Side-chain changes in a nanobody designed against a RusA-like resolvase

The target was a RusA-like resolvase: MSPEHTLALDWTSPPLTENQRLNRWERARRVRDVRATTALWGRRIRGARRVEVILTWVVADARKRDEDNVVPTLKALCDGLVDAGVVPDDTPRYMVKRMPVVALRRGARPHMELLVRVLDVPTSDVSASMTTEANASQRKAEA

The starting nanobody, numbered sequentially along its chain, was: DVQLQASGGGSVQAGGSLRLSCVASQNLFGNYVMGWYRQVPGSQRERVALIFDEDPYYAGSVEGRFTISRDNAKNSIYLQMNNLKPEDSAVYYCRALGEGAYWGQGTQVTVSS

Predicted complex (target, then binder):
């Protein structure tokens, strides 16, 4: 069972962004198409109790790009992973969604990559790991 | 490196049928989403159909008319295109998505009125 699964995406730029000006029908179509990609691909990922999801936008120049603008693409891809049955839902209990990464590779064609990492947490070790994360979350909630 | 070879394009009258084939140079089963895209000159490639395992996905414009299938023993996918319309005229490209992203060369489909 592989702990890591990689999907190469040949999008030179994110199909969905925060600052995009699309009519609602065009945006809905793009969401459906992006979501369908991982709804099919994600079916290869079996037996996961929890996953980490990292979307990388590979670029060829050092022009400044705002990673926040890539989040809508990540959201649609993650919704597709839930559709595929990888995990029951996209809450932090099941899915760790990392901030998208802009990675410079000079000479490469611009594209995107999705990494899904299976978080293999044995049942006996879950409480120790969950306690550390719960303490951090609990401090925020109590503030 | 993965190579995809598409074939089966041609010219037909509206209402006719064609079957496209795409052969992969190696076994992609279990790890890749495969499918078909098409392109009209001056436009971006658009998704026509995808398949993973036995589960297909179709663009709304072709649903009910096109059927995607695969033959694991031959490392192949197929697109059966029925009730063809002039707006289906395009270059059709085979696609594989997994740990890499690969395109086949195009095969021309021309549907005349």
């Amino acid at each position: 069972m592989s702990p890591e699964h990689t999907l190469a995406l040949d999008w030179t730029s994110p199909p969905l962004t925060e600052n995009q000006r699309l009519n609602r029908w065009e945006r809905a179509r793009r969401v459906r198409d992006v979501r369908a990609t991982t709804a099919l691909w994600g079916r290869r990922i079996r037996g996961a109790r929890r996953v980490e999801v990292i979307l990388t936008w590979v670029v060829a120049d050092a022009r400044k790009r705002d990673e926040d603008n890539v989040v809508p693409t990540l959201k649609a891809l993650c919704d597709g992973l839930v559709d595929a049955g990888v995990v029951p839902d996209d809450t932090p209990r099941y899915m760790v969604k990392r901030m998208p990464v802009v990675a410079l590779r000079r000479g490469a064609r611009p594209h995107m990559e999705l990494l899904v990492r299976v978080l293999d947490v044995p049942t006996s070790d879950v409480s120790a790991s969950m306690t550390t994360e719960a303490n951090a979350s609990q401090r925020k909630a109590e503030a | 490196d993965v190579q995809l070879q598409a074939s089966g394009g041609g010219s037909v009258q509206a209402g006719g049928s064609l079957r496209l084939s795409c052969v992969a140079s190696q076994n992609l089963f279990g790890n890749y989403v495969m499918g078909w895209y098409r392109q009209v000159p001056g436009s971006q490639r658009e998704r026509v159909a995808l398949i993973f395992d036995e589960d297909p996905y179709y663009a709304g414009s072709v649903e009910g008319r096109f059927t995607i299938s695969r033959d694991n023993a031959k490392n192949s996918i197929y697109l059966q295109m029925n009730n063809l319309k002039p707006e289906d005229s395009a270059v059709y490209y085979c696609r594989a998505l997994g740990e890499g992203a690969y395109w086949g060369q195009g095969t021309q489909v021309t549907v005349s009125s």

All structures and changes in binding described here were predicted by computation, and none was measured in the laboratory.

1. For E99Y, the direction of predicted binding was downward. In the binder's CDR3, E99 had only grazed target T6 and A8. The tyrosine candidate could not be placed reliably on the target, so its contacts offered no explanation, and the starting design was retained.

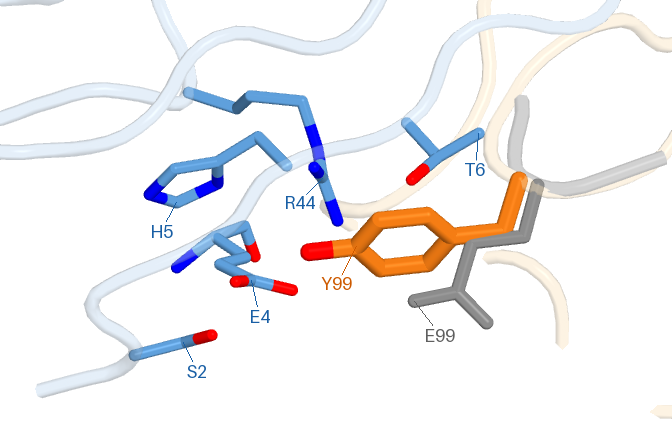
E99Y laid onto the earlier pose near target S2, E4, H5, T6 and R44, with the old side chain gray, the new one orange and target residues blue. These views use one predicted model apiece and draw its polar contacts as dashes; some don't hold up in repeat predictions, and the text doesn't count them.

2. The verdict on D55G was reduced predicted binding. In CDR2, D55 had rested against target R43 and formed a salt bridge with it. Glycine left the pose uncertain, perhaps because this version of the loop relied on that charge pair, and the change was dropped.

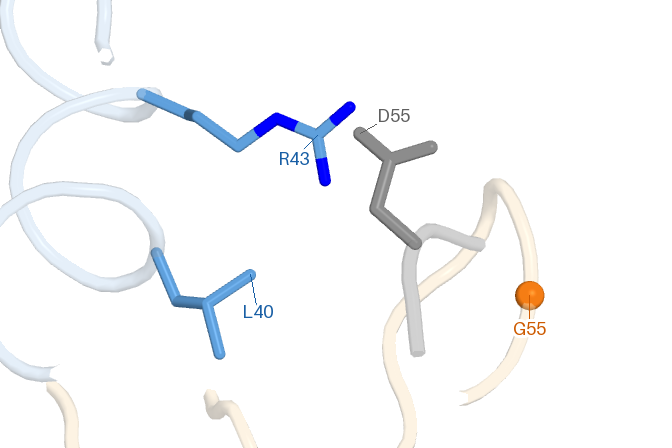
D55G with target L40 and R43.

3. With L50G included, the binder was expected to track the best design so far closely. Removing this CDR2 side chain left little contact with target L40, and binder R47 and Y57 lost their hydrogen bonds to target D33. In possible compensation, binder Y57 settled against target L40, binder A101 met target D10, and binder Q44 hydrogen-bonded to target R30. Leucine was retained.

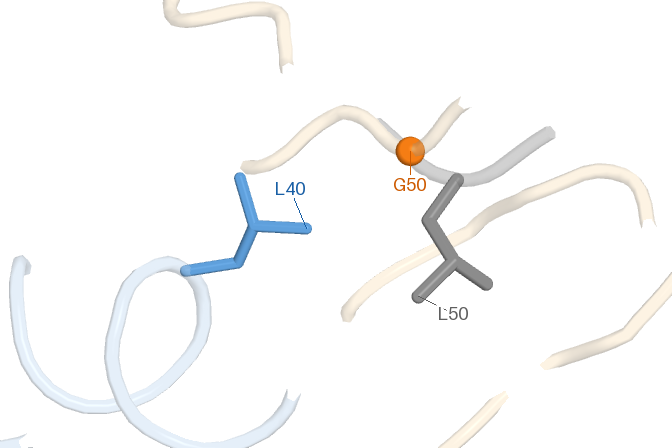
L50G with target L40.

4. Following G100K, the modelled complex was more stable. This CDR3 position only brushed target A8, whether as glycine or lysine, so the contacts did not explain the gain. The candidate became the best design so far.

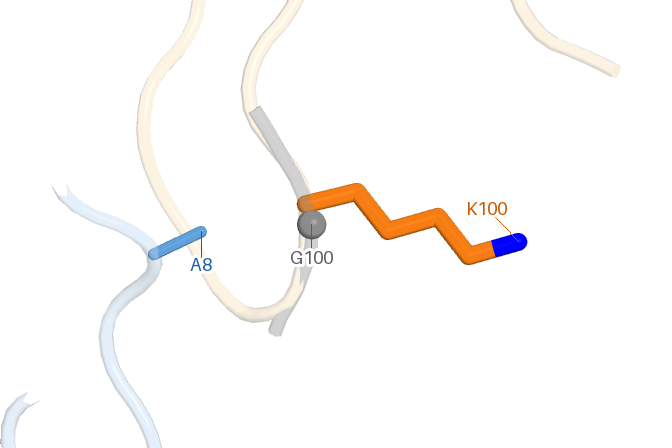
G100K with target A8.

5. When L28I+E54G was introduced, the prediction for binding was improvement. Neither position, in CDR1 and CDR2 respectively, held a lasting contact with the target before or after. An indirect effect on loop shape was possible, but neither change could be credited alone. Both were carried forward.

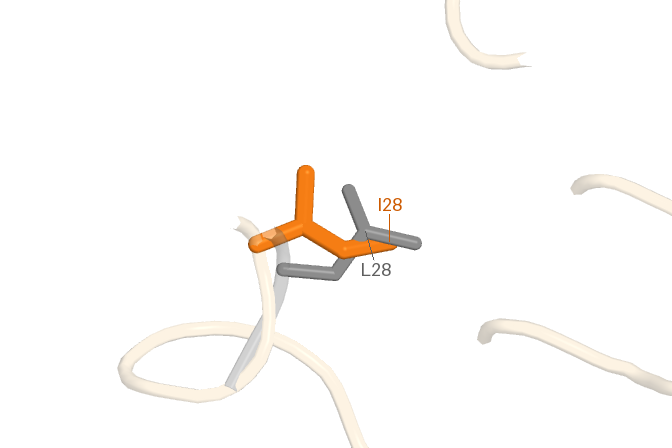
L28I, with no target residue close enough to be drawn.

6. For D55G, now made in this updated design, predicted binding moved sharply downward. The change again removed the carboxylate that had paired with target R43, and again no reliable pose emerged. Glycines at both 54 and 55 may also have left CDR2 poorly organised in this sequence context. The change was not kept.

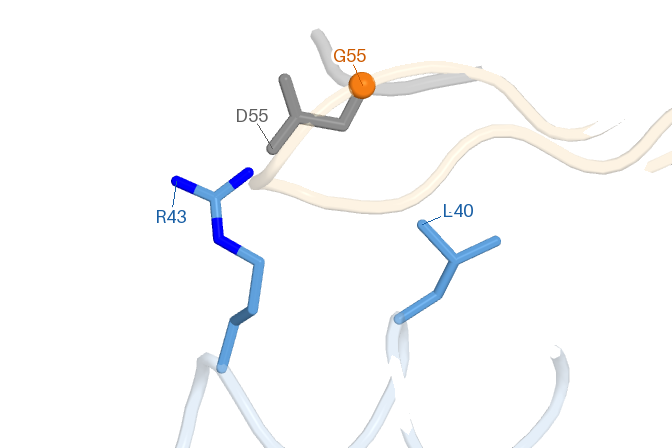
D55G laid onto the earlier pose, with target L40 and R43.

7. The verdict on G30S was essentially unchanged predicted binding. In CDR1, G30 had made no persistent contact, and the small serine side chain only just reached target R44, apparently too lightly to matter. Glycine stayed.

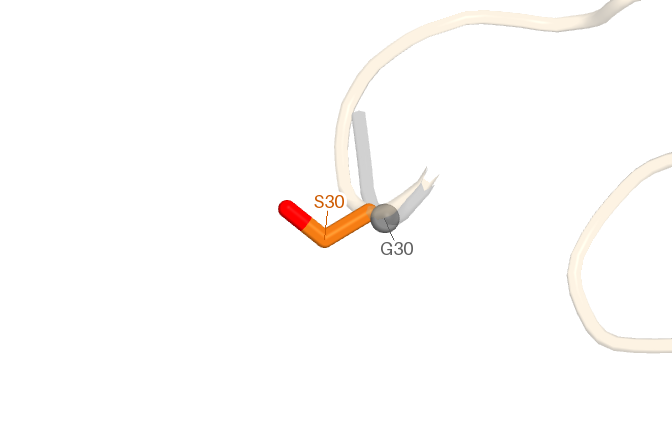
G30S, with no target residue near enough to be shown.

8. With D55G+P56T included, the binder was expected to outbind the best design so far. Binder G55 gave up the salt bridge and merely skimmed target L40 and R43, while T56 lightly touched target L40, where proline had made no steady contact. Binder F52 gained packing against target W41, and binder D53 hydrogen-bonded through its backbone to target R43 and leaned on target R44, although binder N31 lost its hydrogen bond to that arginine. Only P56T distinguished this candidate from candidate 6, suggesting that replacing the rigid proline let CDR2 adopt a fit that no longer needed D55. Both changes were carried forward.

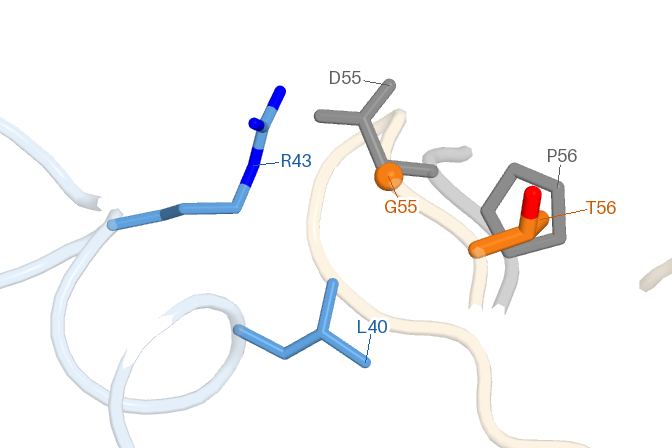
D55G+P56T with target L40 and R43.

9. Following G55P, the modelled complex was less stable. Proline pressed against target R43, but binder D53 lost its packing and backbone hydrogen bond there, and binder F52 lost its packing against target W41. The constrained proline backbone probably disturbed the new CDR2 arrangement, and G55 was retained.

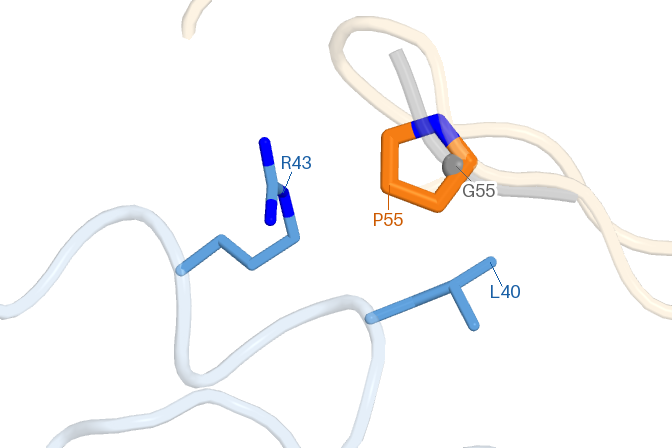
G55P with target L40 and R43.

10. When A101I was introduced, the prediction was stronger binding. In CDR3, alanine had scarcely reached target A8 and D10, whereas isoleucine lay against A8, L9 and D10. Binder L97 also gained packing against target L7, and binder N31 recovered its hydrogen bond to target R44 as binder D53 ceased to lean on it. The larger hydrophobic side chain plausibly covered the target strand more fully. This candidate became the best design so far.

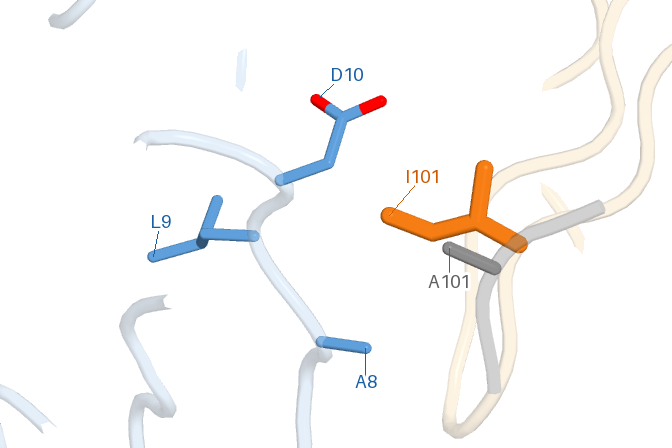
A101I with target A8, L9 and D10.

11. For D53E, predicted binding moved in neither direction. The longer CDR2 residue preserved the backbone hydrogen bond and packing with target R43 but lost the salt bridge to target R46, which suggested that this bridge was dispensable. Aspartate was retained.

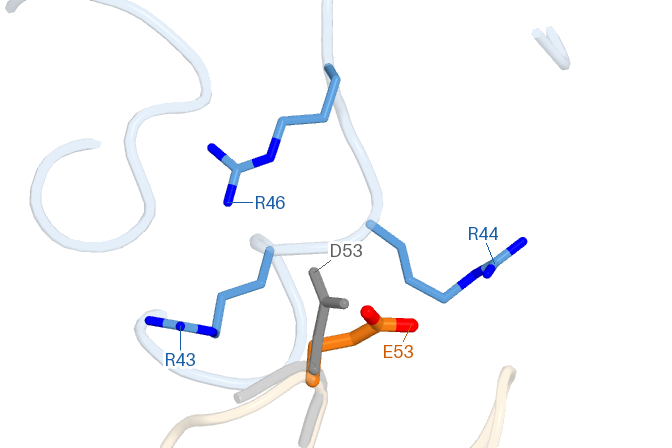
D53E with target R43, R44 and R46.

12. The verdict on T56I+Y58W was no appreciable change in computed binding. At CDR2 position 56, isoleucine grazed target L40 just as the similarly branched threonine had. Binder Y58 had hydrogen-bonded through its backbone to target R32, while tryptophan made no lasting contact. Neither change was adopted.

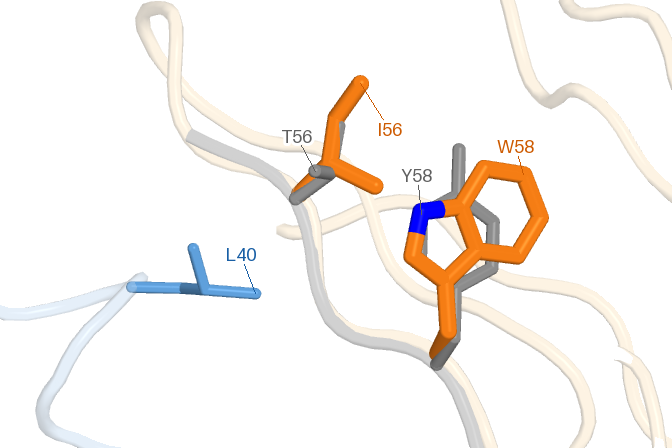
T56I+Y58W with target L40.

13. With G54E included, the binder was expected to perform much like the best design so far. Restoring this CDR2 glutamate produced no salt bridge, and like glycine it only brushed target R43. Binder F52 lost its packing against target W41 and binder D53 its backbone hydrogen bond to target R43, so those losses alone seemed insufficient to explain candidate 9. G54 was kept.

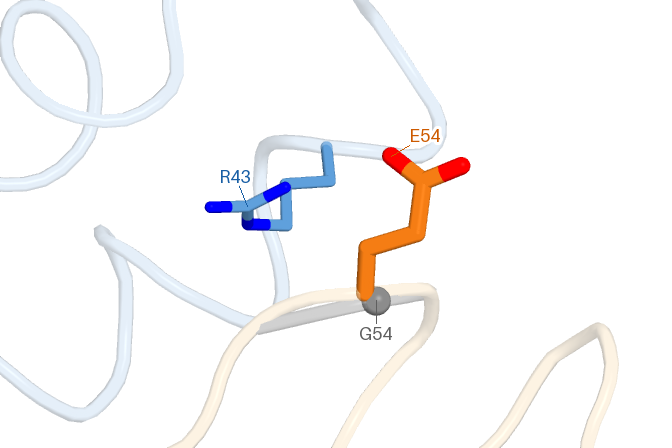
G54E with target R43.

14. Following T56S+G98F, the modelled complex was far less stable. In CDR2, T56 had made only slight contact with target L40, whereas G98 in CDR3 had formed a backbone-to-backbone hydrogen bond with target A8. A bulky ring might have obstructed that close approach to the strand, but the pose was uncertain and the changes were not tested separately. Both were discarded.

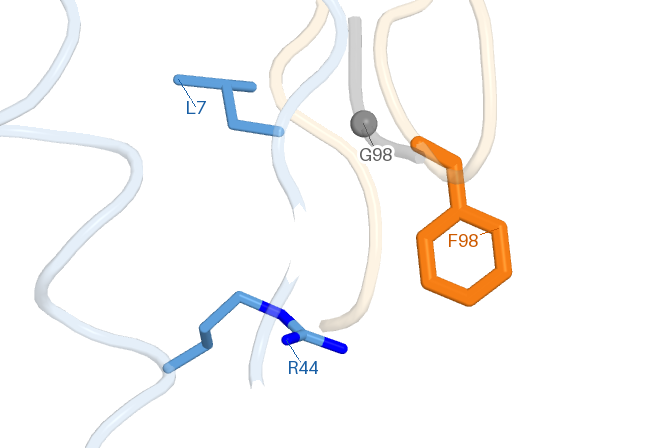
G98F laid onto the earlier pose, with target L7 and R44.

15. When G55E was introduced, the prediction for binding was no real change. Where glycine had skimmed target L40 and R43, glutamate lay against R43 and formed a salt bridge with it, as binder D53 now also did. The cost of desolvating these charges may have offset their attraction in the T56-containing loop. Glycine remained.

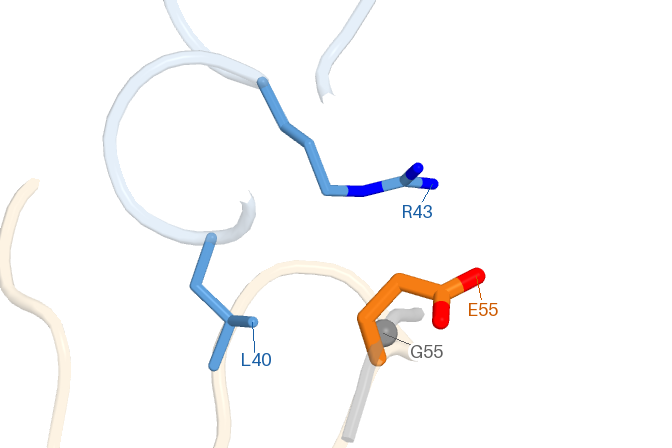
G55E with target L40 and R43.

16. For D53V+T56D, predicted binding turned steeply downward. Binder D53 had engaged target R43 and R46, and T56 had lain at the edge of target L40. The changes removed an acid beside arginines and added one beside a hydrophobic residue. Either could have been harmful, but without a dependable pose or separate tests the cause stayed unresolved, and neither was kept.

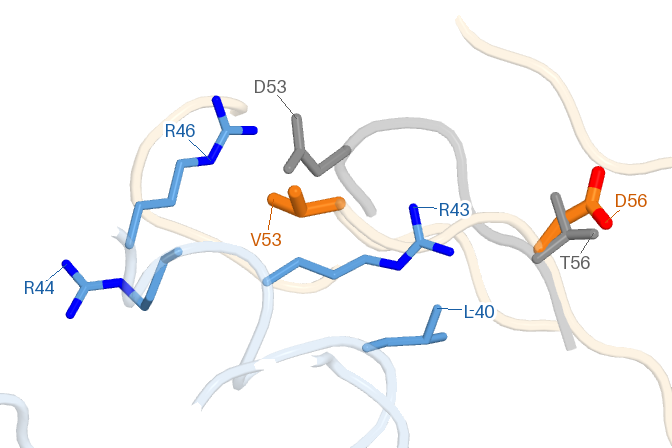
D53V+T56D laid onto the earlier pose, with target L40, R43, R44 and R46.

The best design overall was candidate 10, carrying L28I+E54G+D55G+P56T+G100K+A101I. Its interface was modelled with confidence, and it was predicted to bind far better than the starting nanobody.

Its sequence was: DVQLQASGGGSVQAGGSLRLSCVASQNIFGNYVMGWYRQVPGSQRERVALIFDGGTYYAGSVEGRFTISRDNAKNSIYLQMNNLKPEDSAVYYCRALGEKIYWGQGTQVTVSS

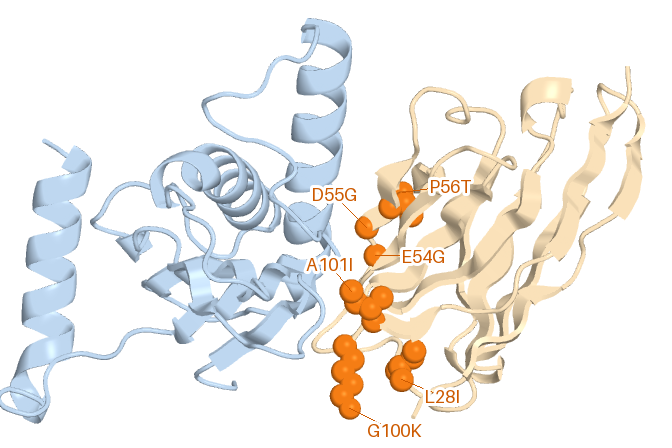
The whole final complex, with the target pale blue, the binder pale orange and the side chains that differ from the start as orange spheres.

Against the target helix, the predictions favored a design with hydrophobic and aromatic side chains, binder V33, L50 and F52, gathered around target L40 and W41, although L50 could be removed at little cost. Polar contacts surrounded this patch, joining binder N31 to target R44, binder R47 to target D33 and T37, and binder Y57 and the Y58 backbone to target R32. Beside target R43, either acidic residue served at binder position 53. Along the target strand from L7 to L9, the favored arrangement combined binder L97, the backbone of G98 and a larger hydrophobic residue, isoleucine, at 101. Lysine at 100 and the pair L28I+E54G were also favored, for reasons the contacts did not reveal.

In CDR2, the predictions favored glycine or glutamate at 55 together with threonine at 56, and extra salt bridges to target R43 added nothing to that loop. They argued against glycine at 55 while P56 remained, proline at 55, tyrosine at 99, and the combinations T56S+G98F and D53V+T56D.